Fitting a Helical Minibinder to a Fasciclin Domain

The site on this fasciclin domain-containing protein mixes nonpolar side chains with charged groups and exposed loop backbone. A binder must cover the greasy surface while compensating any polar groups that it takes away from water. All structures and binding outcomes here come from computation, and none has been measured.

The target sequence is: MPQRRQFLLGACAALLPLPLLAQTAAQTQVQTTNVVDALAAAGNYDNFIEMVSRAGAVDTLRGAGPFTVLAPDNAAMAKMPNALREMLNPSTGGSGAQGQSPDRLRLGAFVNMHILEGRYTLAELMGRVTQVKTRNGNQVEFNGMQGNTIQAKIVGDSGFGVGGITIPLSPITLGARETVCSNGVLLPISEPLIQ

The starting binder, with 87 residues in three helices, is: DEEDEEEDEEYEKKFMKAIGKMLILLYLIEKKPGKVSAEEVKENIKKLFDYMYELAKKLKGSEEMLKKLEEMKEFFDEMMKAAKKSR

Computed backbone of the complex, before any changes:
Amino acid sequence: MPQRRQFLLGACAALLPLPLLAQTAAQTQVQTTNVVDALAAAGNYDNFIEMVSRAGAVDTLRGAGPFTVLAPDNAAMAKMPNALREMLNPSTGGSGAQGQSPDRLRLGAFVNMHILEGRYTLAELMGRVTQVKTRNGNQVEFNGMQGNTIQAKIVGDSGFGVGGITIPLSPITLGARETVCSNGVLLPISEPLIQ
Amino acid sequence: DEEDEEEDEEYEKKFMKAIGKMLILLYLIEKKPGKVSAEEVKENIKKLFDYMYELAKKLKGSEEMLKKLEEMKEFFDEMMKAAKKSR
Repeated sequence: MPQRRQFLLGACAALLPLPLLAQTAAQTQVQTTNVVDALAAAGNYDNFIEMVSRAGAVDTLRGAGPFTVLAPDNAAMAKMPNALREMLNPSTGGSGAQGQSPDRLRLGAFVNMHILEGRYTLAELMGRVTQVKTRNGNQVEFNGMQGNTIQAKIVGDSGFGVGGITIPLSPITLGARETVCSNGVLLPISEPLIQ
Repeated sequence: DEEDEEEDEEYEKKFMKAIGKMLILLYLIEKKPGKVSAEEVKENIKKLFDYMYELAKKLKGSEEMLKKLEEMKEFFDEMMKAAKKSR
């Protein structure tokens, strides 16, 4: 609160007719469009949107939902390990014409790991521990018990329903800004869930 | 027909789930090499493909799915070689 007042004092000095309403809306953005079109309008999710498109998930995410998208921006996508990047974005693109390329299934796996069925706002995740299954079947644990931040981590094993390697993945911190869309919620992340 | 289309969508979902687990395993090899062995990753990938082959045998029209599984296995074999080489 105090740092926001200091930040806003420079902008709000005396002349804005409705400054508080505009500033309150800036913490939770409301968009009249679906989650995919809102990501496109934001302008810094081009790499993730390209994967969503090549995975064939655009029409689904324009549907009724509700969806929650853990959206890695372009900088977050750049942190992906090289082997994963090459697997998800092979330089020799087959044609996208038939949609039967192994690339669609690989991209679908990655994309669906970042999509939740349901509406999970920052307010709903704060103050509790919540486990949610992604559209790819992975479990994500949101830990909202760490003060004013919410951490997300893939939990469980990497096995196939019968035990396997314990996953030593590190948690990431959700961005402080959410966008409420017509069919869901966008939660920004600064690193992919696999990190 | 509609029933076959729904089975194909369900099957693709299971394949994507298996691929997701392989992505996690490959990440562990590259970023956390002391936490998991390449042999453990190879064994888990083998188990995933064995599971998917068994599932395909239970479904009608399995020949096309088995071909897709072979193509995916070849791709992941190349990925595993690349991951080992980077160690």

The binder's first helix supplies most of the interface, running from Glu12, which pairs with target Arg104, to Glu30, which hydrogen bonds to the backbone of target Asn82 and Ala83. Each candidate carries substitutions in the binder and is compared with the template, the best design so far.

The first candidate changes isoleucine 24 to valine and leucine 25 to alanine, which makes for a worse predicted binder. In the template, Ile24 rests against target Ile167 and Ile194, while Leu25 only grazes target Ile165. Both substitutions remove nonpolar bulk and may loosen this fit, although the candidate has no reliable bound structure to inspect.

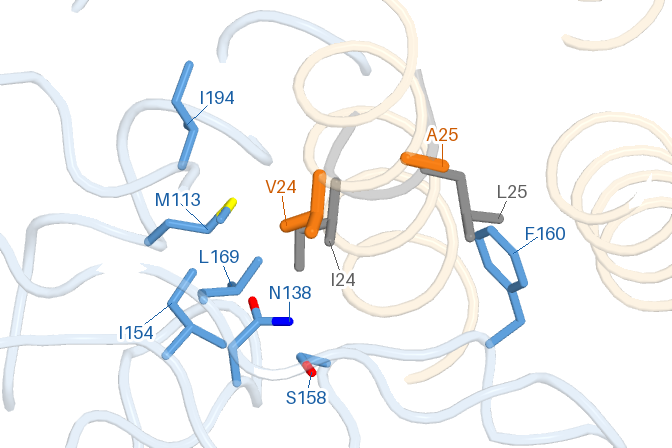
Isoleucine 24 to valine and leucine 25 to alanine, with old side chains gray, new ones orange, and target residues including Met113, Phe160 and Ile194 blue. Here and below, any dashes link polar atoms that lie close in one sampled model; a bond that most other predictions lack is treated as absent in the text.

The candidate with leucine 48 to arginine and phenylalanine 76 to tryptophan should bind far less tightly than the template, by prediction. Leu48 ordinarily meets target Phe160, and Phe76 meets target Met87. No convincing complex emerges, perhaps because one nonpolar contact receives a charge and the other a larger ring.

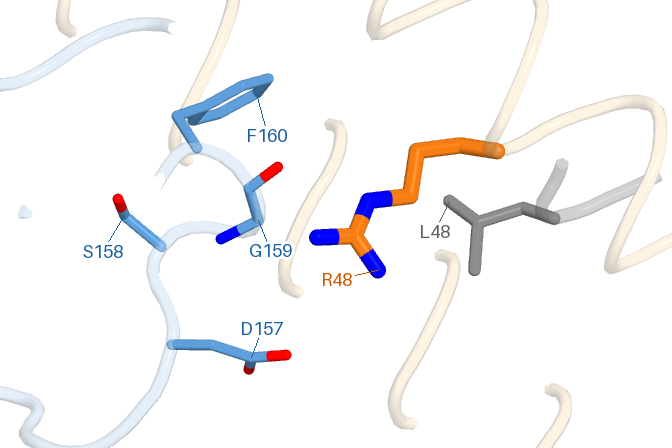
Leucine 48 to arginine, beside target Asp157, Ser158, Gly159 and Phe160.

Changing glutamate 12 to alanine and glutamate 30 to aspartate is expected to weaken the complex greatly. Alanine cannot keep the salt bridge to target Arg104, and aspartate, one methylene shorter than glutamate, may not reach the backbone of target Asn82 and Ala83. Either loss could matter, but the candidate's placement is too uncertain to tell.

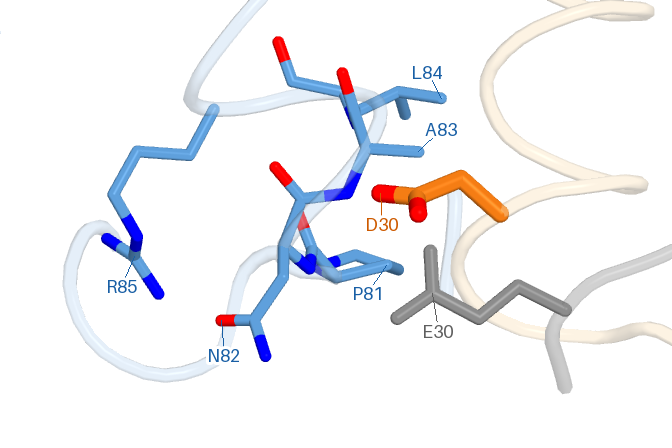
Glutamate 30 to aspartate, overlaid on the template's pose near target Pro81, Asn82 and Ala83.

Given methionine 16 to tyrosine and lysine 17 to threonine, the next candidate is expected to fall far short of the template. Met16 lies against target Leu105 and Gly108, and Lys17 against target Gly137. A rigid ring and a branched side chain may fit less easily than the flexible originals, though no dependable arrangement is available to check this.

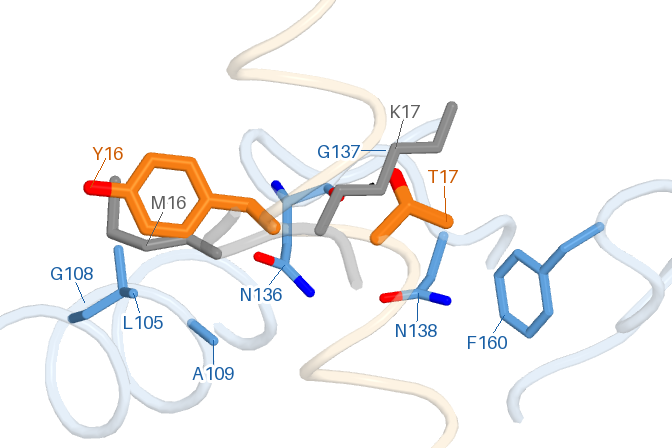
Methionine 16 to tyrosine and lysine 17 to threonine, with target Leu105, Gly108, Asn136 and Gly137.

With leucine 23 to phenylalanine and proline 33 to glycine included, the binder is predicted to underperform the template badly. Leu23 contacts target Met87 and Phe110, whereas Pro33 sits in a loop with no lasting target contact. The candidate finds no clear binding position, and the effect of a larger ring cannot be separated from that of a looser loop.

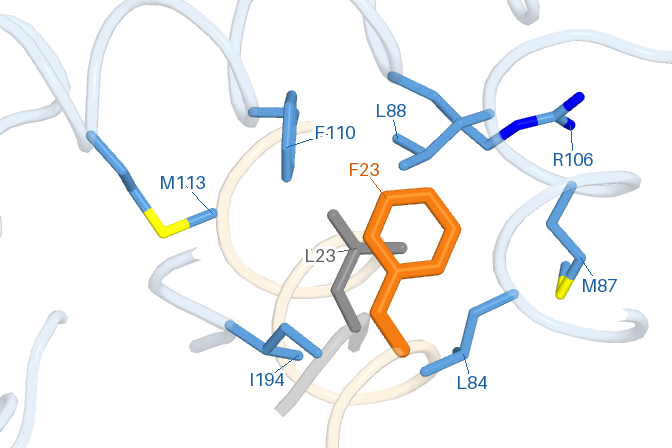
Leucine 23 to phenylalanine, among target Leu84, Met87, Leu88 and Phe110.

Changing isoleucine 24 to glycine and leucine 48 to phenylalanine seems to hurt modelled binding severely. Glycine removes the side chain that meets target Ile167 and Ile194, and it also favors helices poorly. The added ring might crowd target Phe160 as well, but the bound geometry remains unresolved.

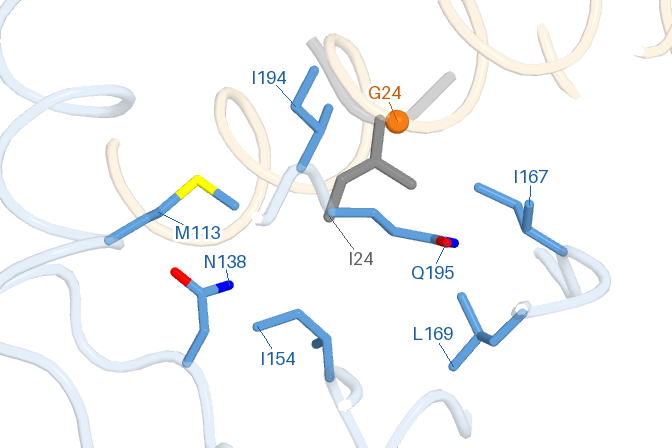
Isoleucine 24 to glycine, facing target Met113, Ile154, Ile167 and Ile194.

Against this target, lysine 35 to glutamate with asparagine 44 to glutamate makes for a better predicted binder. In the binder's loop, Glu35 retains little of the lysine's contact with target Pro168. On the second helix, Glu44 keeps the contact with target Ile165 and adds Gly161. Elsewhere, binder Lys21 gains a hydrogen bond to the backbone of target Phe160, while binder Leu28 and Val36 pick up target Ile167 and Pro168, respectively. A closer fit along this target loop may explain the gain, and both substitutions enter the template.

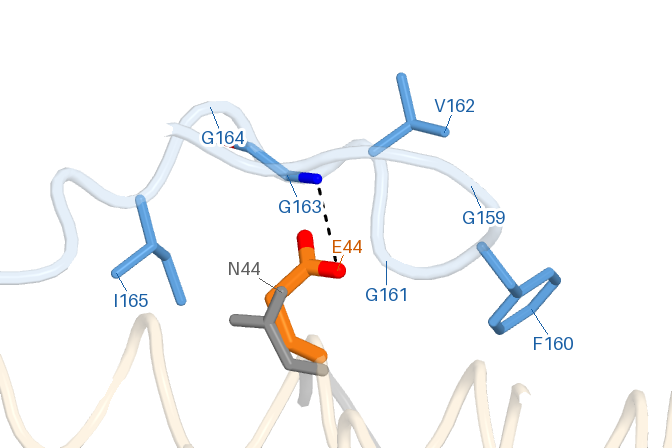
Asparagine 44 to glutamate, along the target loop from Gly159 to Ile165.

The candidate with methionine 16 to valine and tyrosine 27 to arginine is predicted to bind much less tightly than this new template. Met16 spans target Leu105, Gly108 and Ala109. Tyr27 touches target Pro81, Leu169, Ile194 and Gln195, and hydrogen bonds to the backbone of the last. Valine has less reach and arginine lacks the aromatic ring, which may be why no credible complex results.

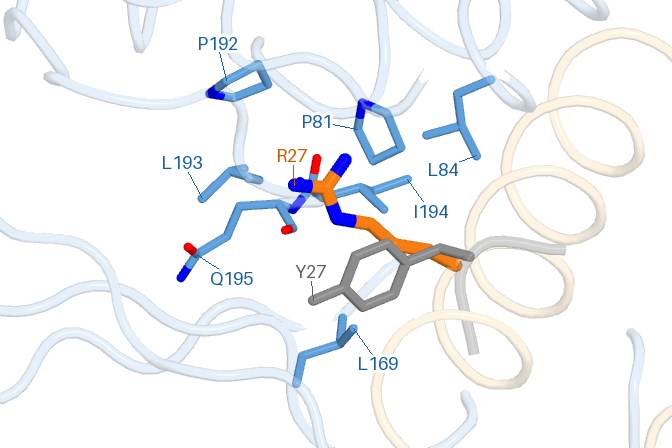
Tyrosine 27 to arginine, overlaid on the template's pose near target Pro81, Leu169, Ile194 and Gln195.

Changing isoleucine 24 to serine and methionine 72 to isoleucine is expected to weaken the complex sharply. Ser24 keeps target Ile194 and hydrogen bonds to the backbone of Gln195, but loses Ile167. On the third helix, Ile72 keeps target Arg106 but loses Met87. Binder Lys21 also gives up its bond to target Phe160. The new polar contact apparently cannot repay these losses.

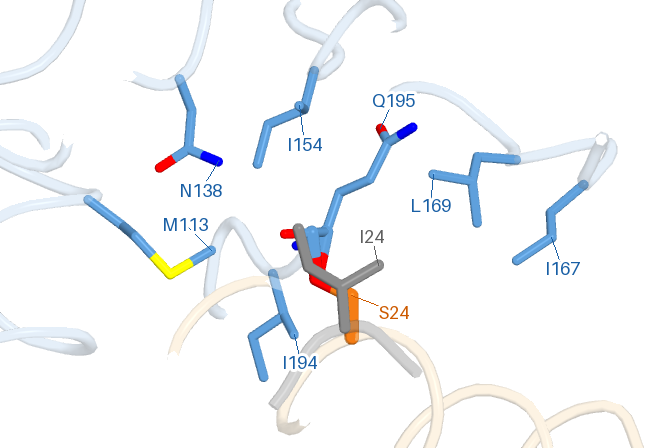
Isoleucine 24 to serine, with target Ile167, Ile194 and Gln195.

Given isoleucine 19 to alanine and leucine 28 to lysine, the candidate is expected to fall well below the template. Ile19 nestles against target Leu105, Arg106 and Ala109, and Leu28 against target Ile167 and Pro168. Shrinking the first and charging the second plausibly spoils nonpolar packing, although the candidate cannot be placed with any certainty.

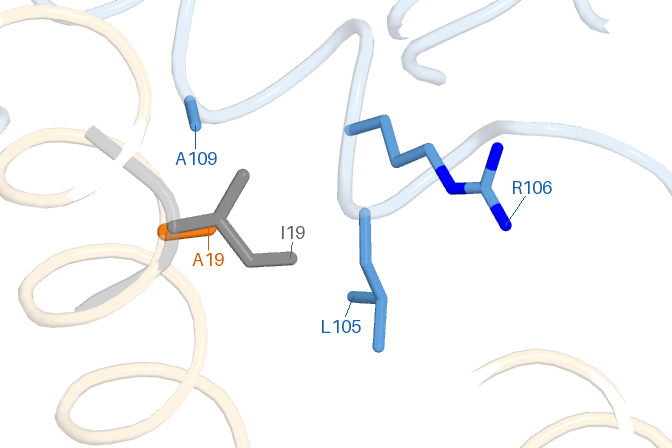
Isoleucine 19 to alanine, overlaid on the template's pose beside target Leu105, Arg106 and Ala109.

With isoleucine 24 to threonine and glutamate 71 to lysine, the binder is predicted to trail the template by a wide margin. Thr24 hydrogen bonds to the backbone of target Ile194 but no longer meets Ile167. On the third helix, Glu71 forms a salt bridge with target Arg106, whereas Lys71 finds no steady partner. Both the lost packing and the reversed charge may contribute.

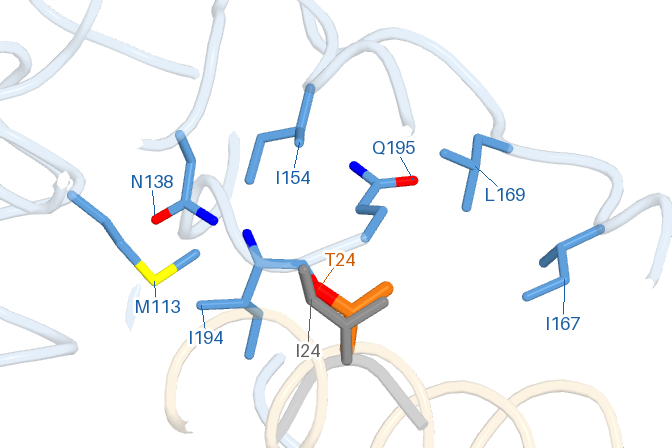
Isoleucine 24 to threonine, near target Ile167, Ile194 and Gln195.

Changing leucine 28 to alanine and glutamate 40 to lysine seems to help modelled binding. Ala28 loses target Pro168 and only brushes Ile167, while Lys40 lies against target Ile165 as the glutamate does. However, binder Leu25 now engages target Ile165 and Ile167, and binder Tyr27 trades contact with target Leu169 for a hydrogen bond to Glu191. The smaller side chain may let its neighbors settle differently, though neither substitution is tested alone. Both pass into the template.

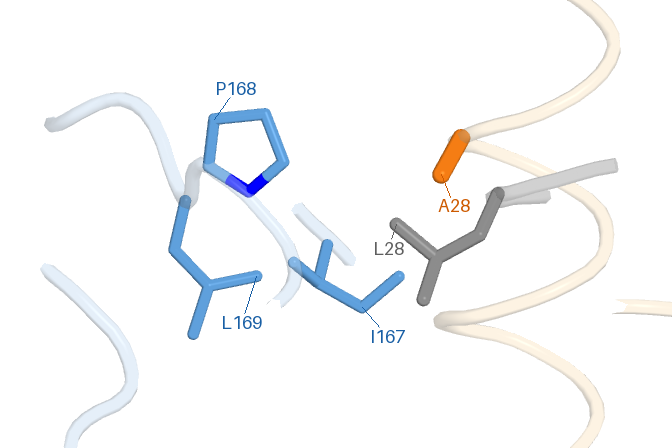
Leucine 28 to alanine, beside target Ile167, Pro168 and Leu169.

Lysine 31 to methionine with lysine 40 to alanine makes for an essentially unchanged binder in the prediction. Met31 still touches target Pro81 but lacks the lysine's hydrogen bond to the backbone of target Lys79, and Ala40 still reaches target Ile165. Neither binder lysine therefore appears essential. The template stays as it is.

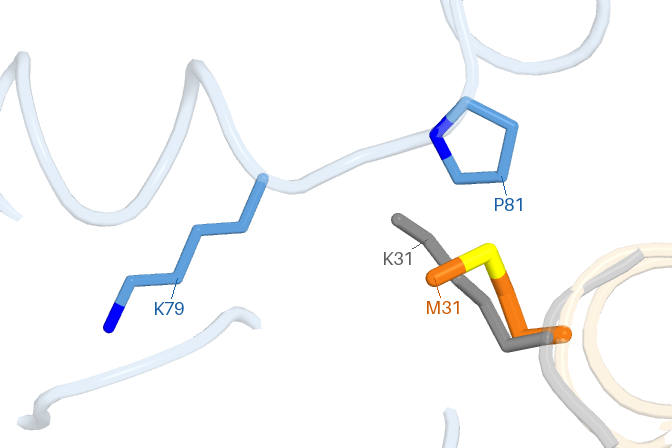
Lysine 31 to methionine, with target Lys79 and Pro81.

The candidate with methionine 16 to glutamate and leucine 23 to phenylalanine should, as computed, bind about as well as the template. Glu16 gives up target Leu105 and Asn136 but hydrogen bonds to Asn112. Phe23 keeps target Leu84, Leu88 and Phe110 and adds Arg106 and Ala109. Gains and losses may cancel, and the ring evidently can fit in this setting despite its earlier result alongside Gly33. Neither substitution is kept.

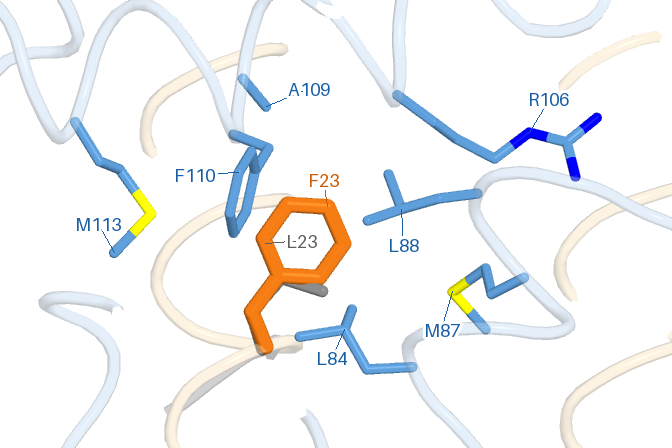
Leucine 23 to phenylalanine, among target Leu84, Leu88, Arg106, Ala109 and Phe110.

Changing aspartate 8 to lysine and lysine 68 to aspartate is expected to strengthen the complex greatly. On the third helix, Lys68 simply touches target Asp103. Asp68 instead forms a salt bridge with target Arg106, hydrogen bonds to the backbone of Leu105 and Arg106, and meets Pro102. A short carboxylate suits the start of a target helix, where backbone amides often lack partners. Binder Glu64 also gains a salt bridge with target Arg104.

On the first helix, Asp8 has no regular target contact, and Lys8 brings a like charge near target Arg104. Position 68 is thus the likelier source of the gain, although the pair does not prove it. Both substitutions join the template.

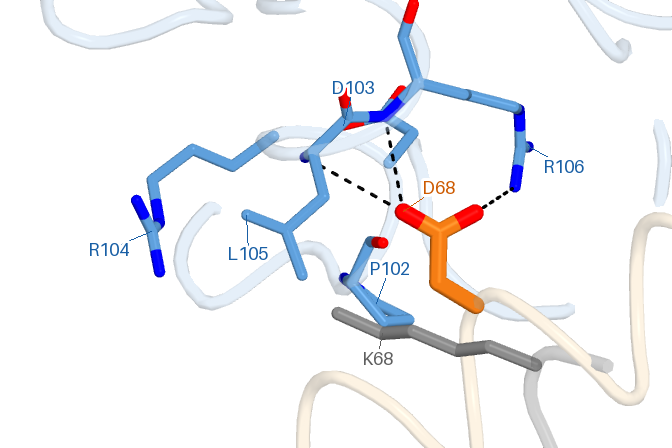
Lysine 68 to aspartate, beside the target segment from Pro102 to Arg106.

Given methionine 16 to leucine and methionine 65 to valine, the candidate is expected to bind far more weakly than the template. Leu16 preserves most of the methionine's contacts but loses target Gly108, and Val65, on the third helix, still meets target Leu105. The salt bridge from binder Glu64 to target Arg104 disappears, but these modest changes do not fully explain so large a decline.

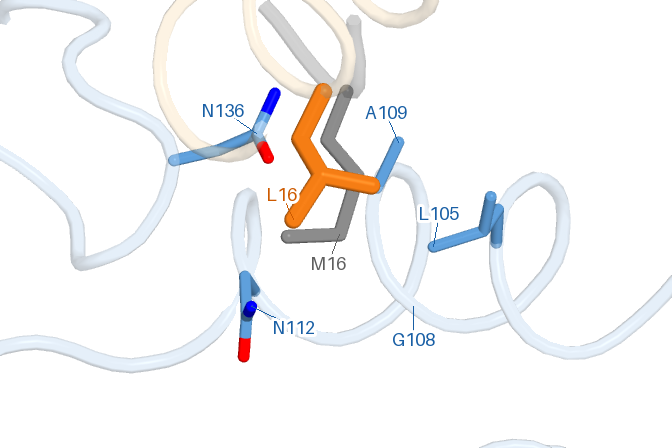
Methionine 16 to leucine, with target Leu105, Gly108, Ala109 and Asn136.

With isoleucine 19 to proline and glutamate 30 to leucine, the binder is predicted to perform far below the template. Pro19 touches target Leu105 in place of Arg106 and Ala109, and probably distorts the first helix. Leu30 keeps target Pro81, but its side chain cannot hydrogen bond to Asn82 and Ala83. Binder Glu12 also loses its salt bridge with target Arg104.

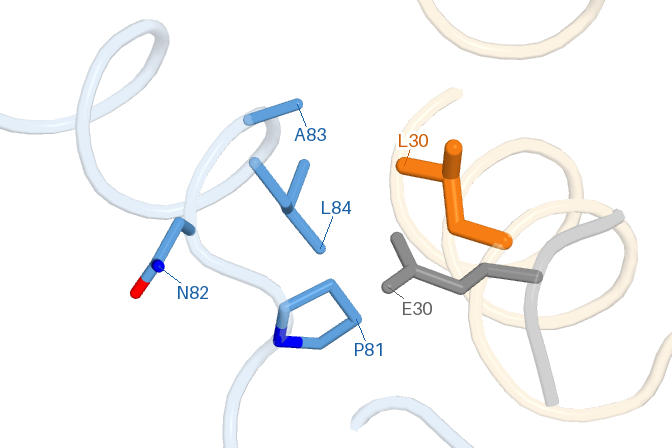
Glutamate 30 to leucine, near target Pro81, Asn82, Ala83 and Leu84.

The best design overall carries Lys8, Ala28, Glu35, Lys40, Glu44 and Asp68. It is predicted to bind far better than the starting design, and its interface is modelled with confidence.

Its sequence is: DEEDEEEKEEYEKKFMKAIGKMLILLYAIEKKPGEVSAEKVKEEIKKLFDYMYELAKKLKGSEEMLKDLEEMKEFFDEMMKAAKKSR

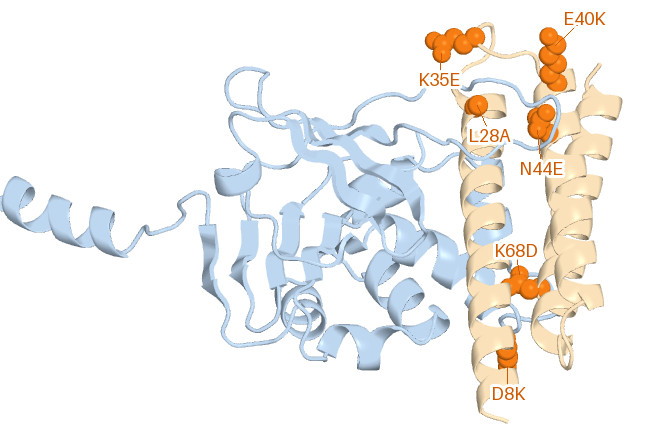
The whole final complex, with the target pale blue, the binder pale orange, and side chains that differ from the start as orange spheres.

The predictions favor a nonpolar center on the binder's first helix. Ile19 covers target Arg106 and Ala109, Leu23 meets target Leu88 and Phe110, Ile24 sits among target Met113, Ile154 and Ile194, and Tyr27 reaches from target Pro81 to Gln195. Alanine suffices at position 28 when Leu25 engages target Ile167. Methionine serves at position 16, although glutamate is tolerated together with Phe23, and positions 31 and 40 need not be charged.

Around this center, the predictions favor well-placed acids on the binder: Glu12 and Glu64 for target Arg104, Asp68 and Glu71 for target Arg106, and Glu30 for the backbone of target Asn82 and Ala83. They also favor the pairing of Glu35 and Glu44 near the target's glycine-rich loop. They argue against smaller or polar side chains at position 24, alanine or proline at 19, arginine at 27 or 48, and replacing the glutamate at 30 or 71, though each caution rests on substitutions made in pairs.